Substitutions in a minibinder against a Bacillus cereus group RNA helicase

The target is an RNA helicase from the Bacillus cereus group.

Target sequence: MNNLNLKYFIRENDQYKEFKEYNSSFIGEDGVYARQLCQYLIIGGNRYKLIWNEMIDGEDVVILENEGKSTFFEDEKVNIFEDKNILEFRPYNHKKADNMPLATYIWLSGQNEVIRYLLKNAVEIEGLGQRNVHSFEINEDRKAYVIYFEPTDEDIMHFGLN

Starting binder sequence: GLLDLSDEEIVEEVRFYGPYAVRILISLYINKEELFERVIEKLESEGFDFDEIDLDFLDYVPDEFEERKEELKEIIEKARRRQ

A model of the two together, with the target as the first chain:
Amino acid sequence: MNNLNLKYFIRENDQYKEFKEYNSSFIGEDGVYARQLCQYLIIGGNRYKLIWNEMIDGEDVVILENEGKSTFFEDEKVNIFEDKNILEFRPYNHKKADNMPLATYIWLSGQNEVIRYLLKNAVEIEGLGQRNVHSFEINEDRKAYVIYFEPTDEDIMHFGLN
Amino acid sequence: GLLDLSDEEIVEEVRFYGPYAVRILISLYINKEELFERVIEKLESEGFDFDEIDLDFLDYVPDEFEERKEELKEIIEKARRRQ
Repeated sequence: MNNLNLKYFIRENDQYKEFKEYNSSFIGEDGVYARQLCQYLIIGGNRYKLIWNEMIDGEDVVILENEGKSTFFEDEKVNIFEDKNILEFRPYNHKKADNMPLATYIWLSGQNEVIRYLLKNAVEIEGLGQRNVHSFEINEDRKAYVIYFEPTDEDIMHFGLN
Repeated sequence: GLLDLSDEEIVEEVRFYGPYAVRILISLYINKEELFERVIEKLESEGFDFDEIDLDFLDYVPDEFEERKEELKEIIEKARRRQ
């Protein structure tokens, strides 16, 4: 096990403020990698966009921009387990960001299995088949990963994405 | 995970998450009740504001834990009254 450090900074008005730090002993080595593959972070009720990441002095640094308050969906899952990960699949809604209902979810025992999904441009989703990925999110308030997939015309009608 | 943190580090996580810290508390209560009790005692001794915790967030925890969710709500409500 490598001892890795992940440092989050928030950029605001060209200033960088330390925000949060994780060690791999807490989130796992793969947890350090998985978080950096996600375009969005939800933490403390706010949505942050990953705008940059780099290595500085052997540490992993992520730069975030605050996008405002996050919205809780009625169908969100909270992970209370220390030994497994939840991965939600939601259709991306270009018109209404507050209307992205849960299509399905799976449990994955290792974050390396999560990373396998986070490295893909297209994934297979149970009950739907293959879909292109729009974006990935890590939600620290719920301890969940989210794949937002590009909906087909049938998905738009089925999930009510108008 | 949480079990790799000291009691003090867990308290720091609780303070950081504010309203959403209830996820940490329910996870501890279900998985490591003795650690949960120590963390609650430490939060009380340090003057933590239990009104900050959003108990409605427990609605997103699986229903198979409904008894534990109700027990935690009562524990937090009692802590609020002791403040």

All structures and outcomes here are computed predictions, and no binding has been measured.

1. The first mutant is Y20→H + F57→Y. In the starting binder, Y20 lies against target G44, G45, F72 and D141, and F57 against target F72, V78, D141 and R142. The mutant is predicted to underperform the start, which remains the incumbent, the best design so far and the base for each new mutant. H20 keeps only G44 and D141, and Y57 only V78. Thinning both sets of contacts at once may be the cause.

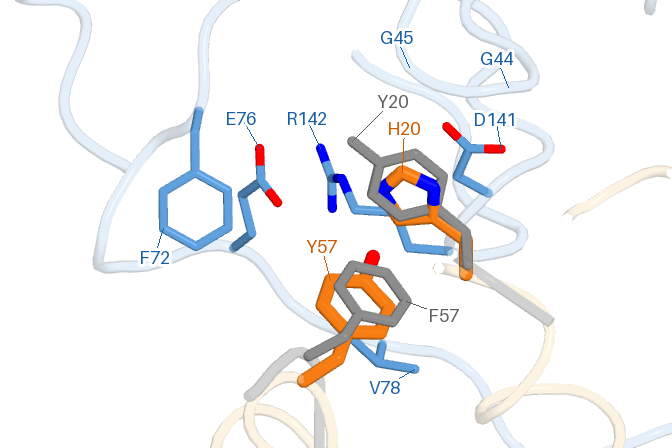
Y20→H + F57→Y near target G44, F72, V78 and D141, with old side chains gray, new ones orange and target residues blue. The close-ups each come from a single predicted structure, whose polar contacts are dashed; the discussion ignores those that don't recur across predictions.

2. G1→V + N31→L alters residues that hydrogen-bond to the target backbone at F26 and I80, respectively. This variant is predicted to bind worse. V1 keeps its bond and adds target S25 and E82, but L31 only grazes I80 and E82. Leucine's side chain cannot hydrogen-bond, which may outweigh the gains.

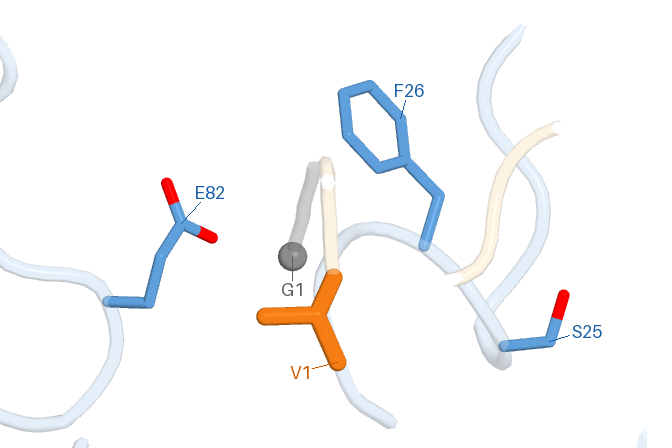
G1→V beside target S25, F26 and E82.

3. In L2→Q + D4→R + Y60→E, the original L2 touches target F26 and E82, D4 brushes S25, and Y60 contacts F72, E74, E76 and V78. Following these substitutions, the binder is expected to bind far less tightly. The model cannot place it reliably. Glutamate near the acidic E74 and E76 is one plausible cause, and lost hydrophobic packing on F26 is another.

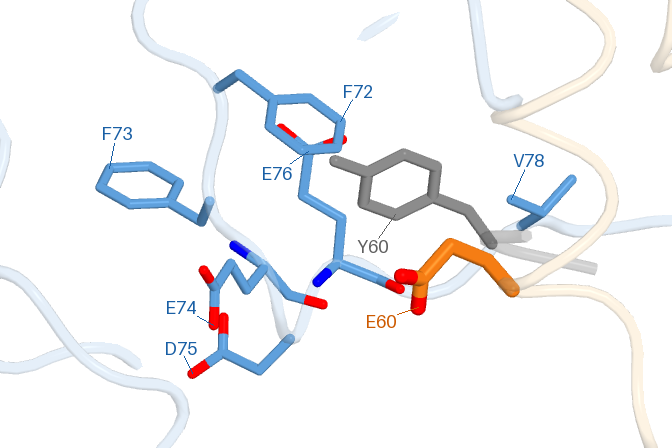
Y60→E with target F72, E74, E76 and V78.

4. Y17→R replaces a helix 1 tyrosine that hydrogen-bonds to target Y22 and rests against I43 and E140. Given this substitution, the model expects improved binding, and the mutant becomes the incumbent. R17 keeps Y22 and I43 while forming a salt bridge with E140 and a hydrogen bond to its backbone. Binder E13 also picks up Y22. A long, positive side chain apparently suits this acidic loop.

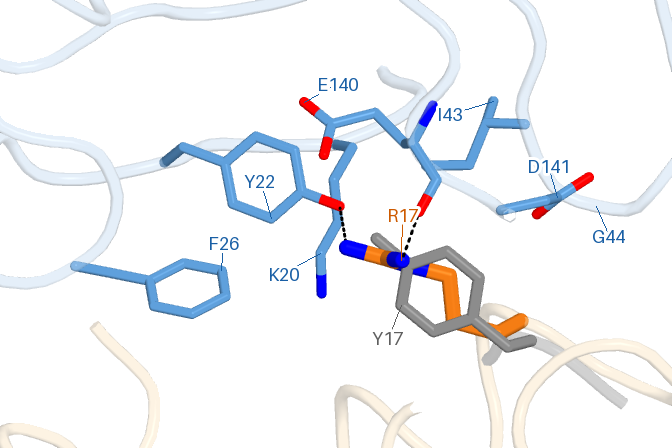
Y17→R among target Y22, I43 and E140.

5. R17→V swaps out that arginine, which links target Y22, I43 and E140. The change badly hurts predicted binding. V17 makes no lasting contact, and binder S27, I30 and F57 each lose one. Valine is probably too short to reach where tyrosine and arginine do, and it lacks their polar ends.

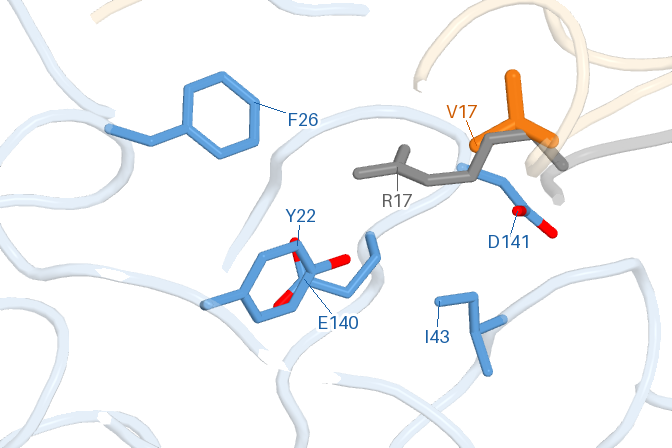
R17→V with target Y22, I43 and E140.

6. E13→Y + F57→N replaces a helix 1 glutamate bonded to target K20 and Y22, and a helix 4 ring against target F72, V78 and D141. This binder is predicted to fall far short of the incumbent. No dependable binding mode emerges. Losing the salt bridge to K20 may contribute, although the two substitutions cannot be separated here.

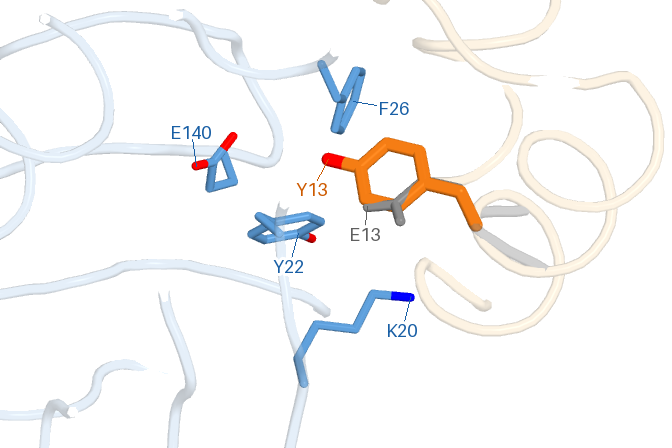
E13→Y laid onto the incumbent's pose, near target K20, Y22 and F26.

7. F16→V + R17→Q changes neighbors on helix 1, where F16 sits against target F19, K20 and I43, and R17 pairs with target E140. The prediction for this variant is much worse binding. Its position on the target is uncertain. Valine offers less hydrophobic surface and glutamine has no charge, so both could be responsible.

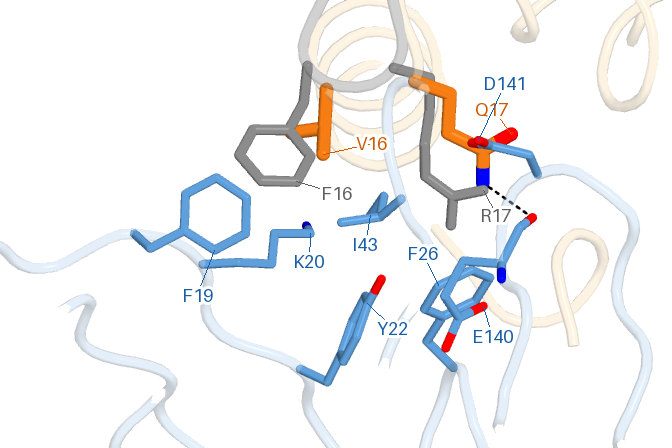
F16→V + R17→Q with target F19, K20, I43 and E140.

8. In L5→F + E13→W + F65→I, the outgoing L5 touches target F26, E13 bonds to K20 and Y22, and F65 covers I80 and F81. After these substitutions, modelled binding is far weaker. The model finds no convincing arrangement. Tryptophan cannot form the K20 salt bridge, a possible cause alongside the two reshaped loop residues.

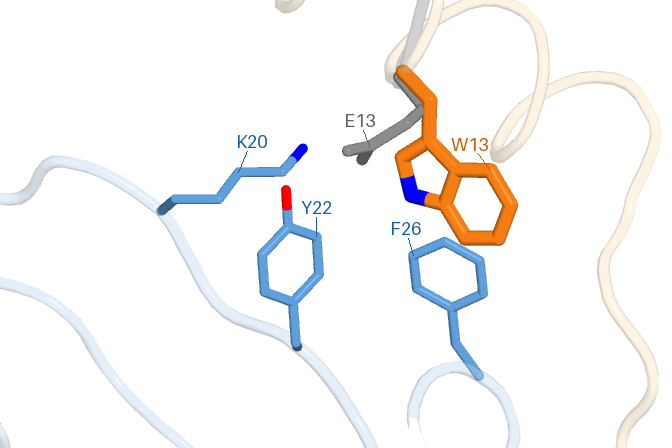
E13→W laid onto the incumbent's pose, near target K20, Y22 and F26.

9. L5→F + F16→L + R17→K alters the contacts of L5 with target F26, F16 with F19, K20 and I43, and R17 with Y22, I43 and E140. The model expects greatly diminished binding. The complex is too uncertain to assign contacts. Each substitution preserves hydrophobicity or charge, which suggests that shape also matters at one or more of these positions.

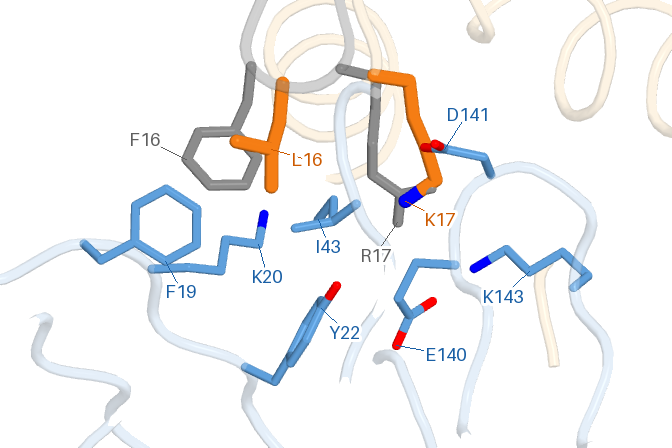
F16→L + R17→K with target F19, Y22, I43 and E140.

10. In R17→E + Y60→F + D63→E, the incumbent's R17 pairs with target E140, Y60 touches target E74 and V78, and D63 has no regular partner. The combination sharply hurts predicted binding. F60 retains its contacts and E63 stays free, but E17 puts negative charge near target D141, and binder E13 loses target Y22. Repulsion at position 17 is the likeliest explanation.

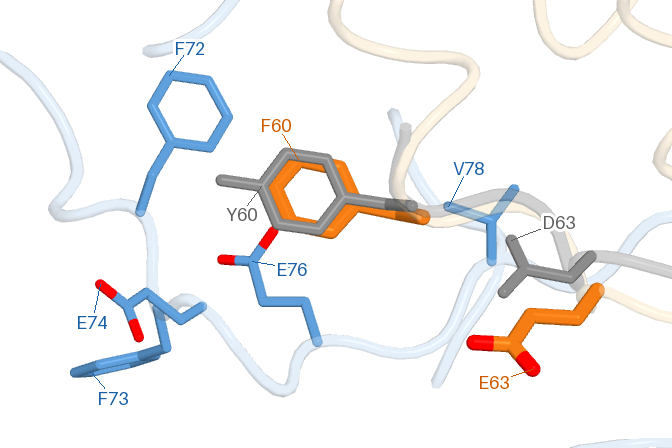
Y60→F + D63→E with target E74, E76 and V78.

11. F65→Y adds a hydroxyl to a loop residue lying on target I80 and F81. The binder is predicted to roughly match the incumbent, which stays. Y65 touches only I80, and binder R17 gains packing against target E140. The F81 contact seems dispensable.

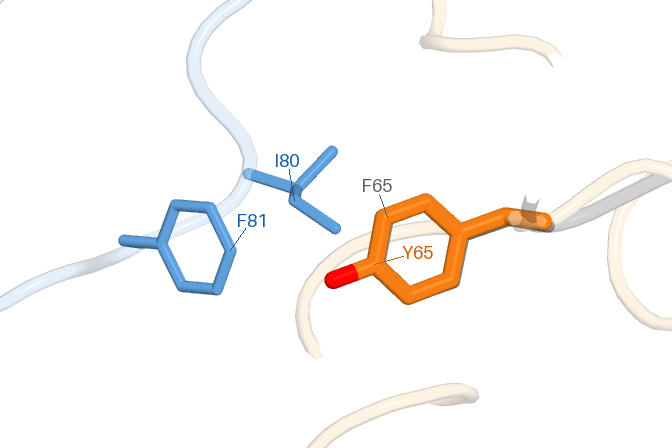
F65→Y beside target I80 and F81.

12. E13→Q removes the charge from the residue bonded to target K20 and Y22. This variant is computed to bind far worse. It has no reliable placement. Because glutamine is nearly the same size and can still hydrogen-bond, the result points to the K20 salt bridge as an anchor.

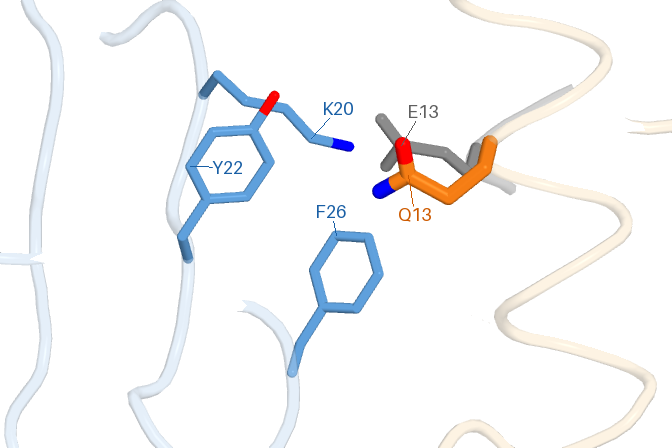
E13→Q with target K20, Y22 and F26.

13. R17→K + F65→K replaces the arginine at target Y22, I43 and E140 and the ring on target I80 and F81. With both lysines, the binder is expected to hold much less tightly. K17 still reaches I43 and the E140 backbone but lacks the salt bridge and the Y22 bond, while K65 keeps only I80. Lysine may be a poor stand-in for arginine's broad, flat tip, or charge may be unwelcome beside I80.

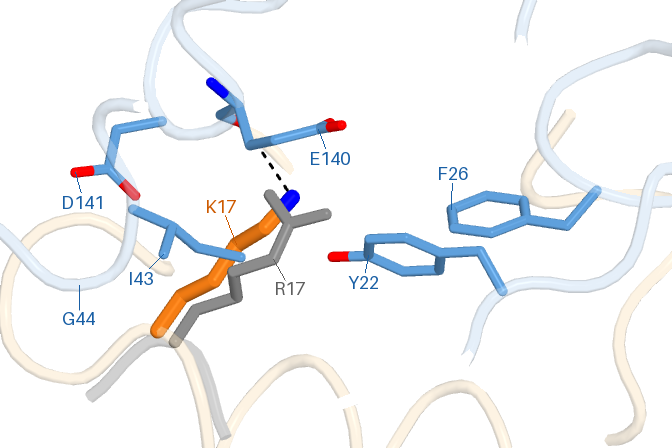
R17→K among target Y22, I43 and E140.

14. V61→I + P62→Y changes a loop where V61 touches target V78 and I80, and P62 skims V78. Given this pair, the model expects diminished binding. I61 keeps both partners and Y62 reaches target K77 and W107, but binder Y60 loses V78. The contacts give no clear explanation, though removing proline may loosen the loop.

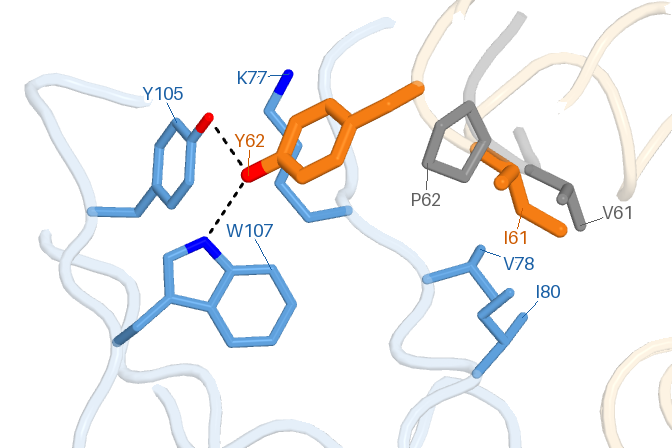
V61→I + P62→Y with target K77, V78, I80 and W107.

15. E13→L + R23→F removes the glutamate at target K20 and Y22 and a helix 2 arginine against target V78, R142 and K143. The change hurts modelled binding severely. F23 meets target F72 and V78, but L13 hardly reaches K20 or F26, and binder R17 loses its Y22 bond. As with E13→Q, the missing negative charge is the probable cause.

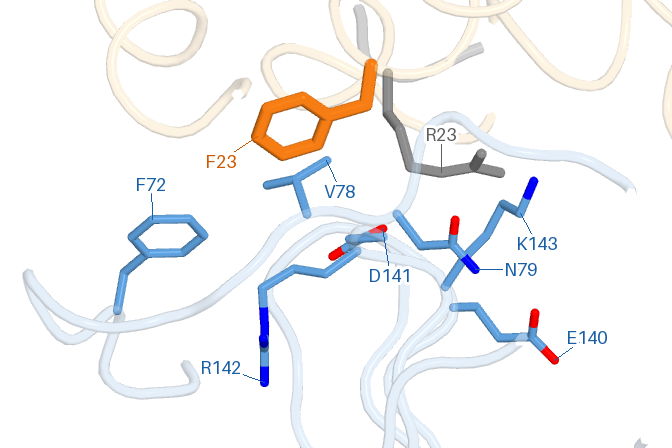
R23→F among target F72, V78, R142 and K143.

16. In G1→S + Y60→R + F65→Y, the outgoing G1 makes backbone hydrogen bonds with target S25 and F26, Y60 touches E74 and V78, and F65 covers I80 and F81. This binder is predicted to outbind the incumbent and replaces it. S1 keeps the backbone bonds, Y65 keeps I80, and R60 lies along target F72 and V78 with a salt bridge to E76. F65→Y alone is about neutral, so the new charge pair is a plausible cause, though S1 may contribute.

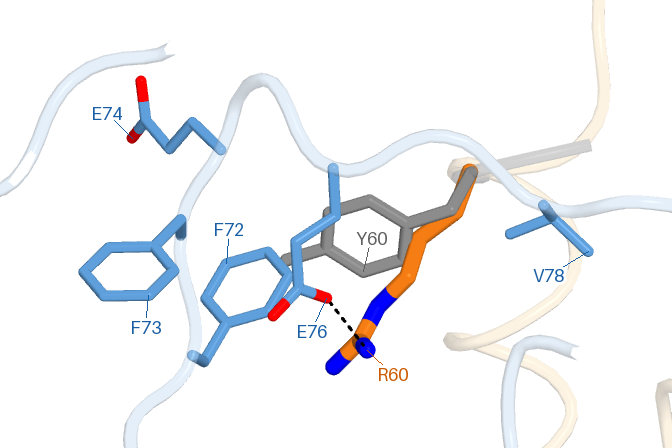
Y60→R with target F72, E74, E76 and V78.

17. In R23→M + F57→L, the original R23 contacts target V78, R142 and K143, bonds to the N79 backbone and forms a salt bridge with E82. F57 touches target V78 and R142. This variant is predicted to bind better and becomes the incumbent. M23 only brushes target V78 and D141, L57 has no stable contact, and binder R17 loses its bond to target Y22. However, binder S1 and L3 gain target E82, and binder S27 bonds to K143. The local contacts do not explain the improvement, but removing positive charge near R142 and K143 may help.

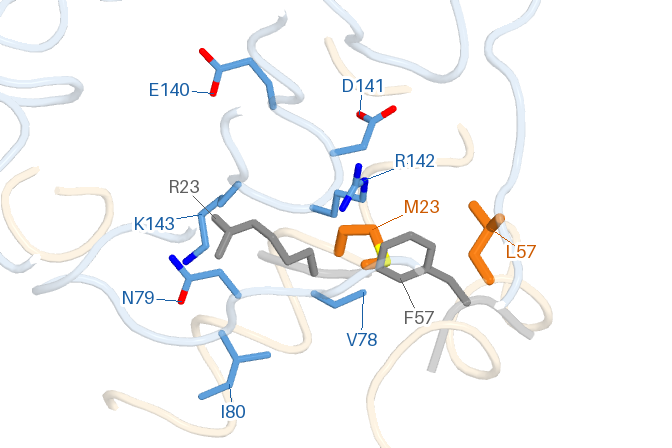
R23→M + F57→L with target V78, D141, R142 and K143.

The best design is mutant 17, which carries G1→S + Y17→R + R23→M + F57→L + Y60→R + F65→Y and is predicted to bind far better than the start.

Final binder sequence: SLLDLSDEEIVEEVRFRGPYAVMILISLYINKEELFERVIEKLESEGFDFDEIDLDLLDRVPDEYEERKEELKEIIEKARRRQ

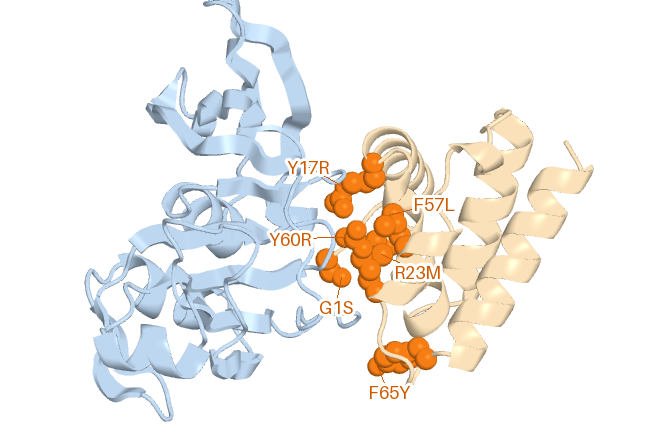
The final complex, with the target pale blue, the binder pale orange and side chains that differ from the start as orange spheres.

The predictions favor a binder anchored by helix 1, with glutamate at 13 for target K20 and Y22, and arginine at 17 for target I43 and E140. Single substitutions support both choices. Combined substitutions more tentatively favor keeping F16 against target F19 and I43, Y20 against G44, G45 and D141, leucines at 2 and 5 against F26, and N31 bonded to the I80 backbone. Either phenylalanine or tyrosine serves at 65, beside target I80.

Serine at 1, arginine at 60, methionine at 23 and leucine at 57 are favored only as parts of combinations. The salt bridges from binder R17 and R60 are absent from the final model, so their value may lie partly in general charge matching. The predictions argue against neutralizing position 13 or putting a short side chain at 17 and, less certainly, against acidic residues at 17 or 60, which face acidic loops of the target.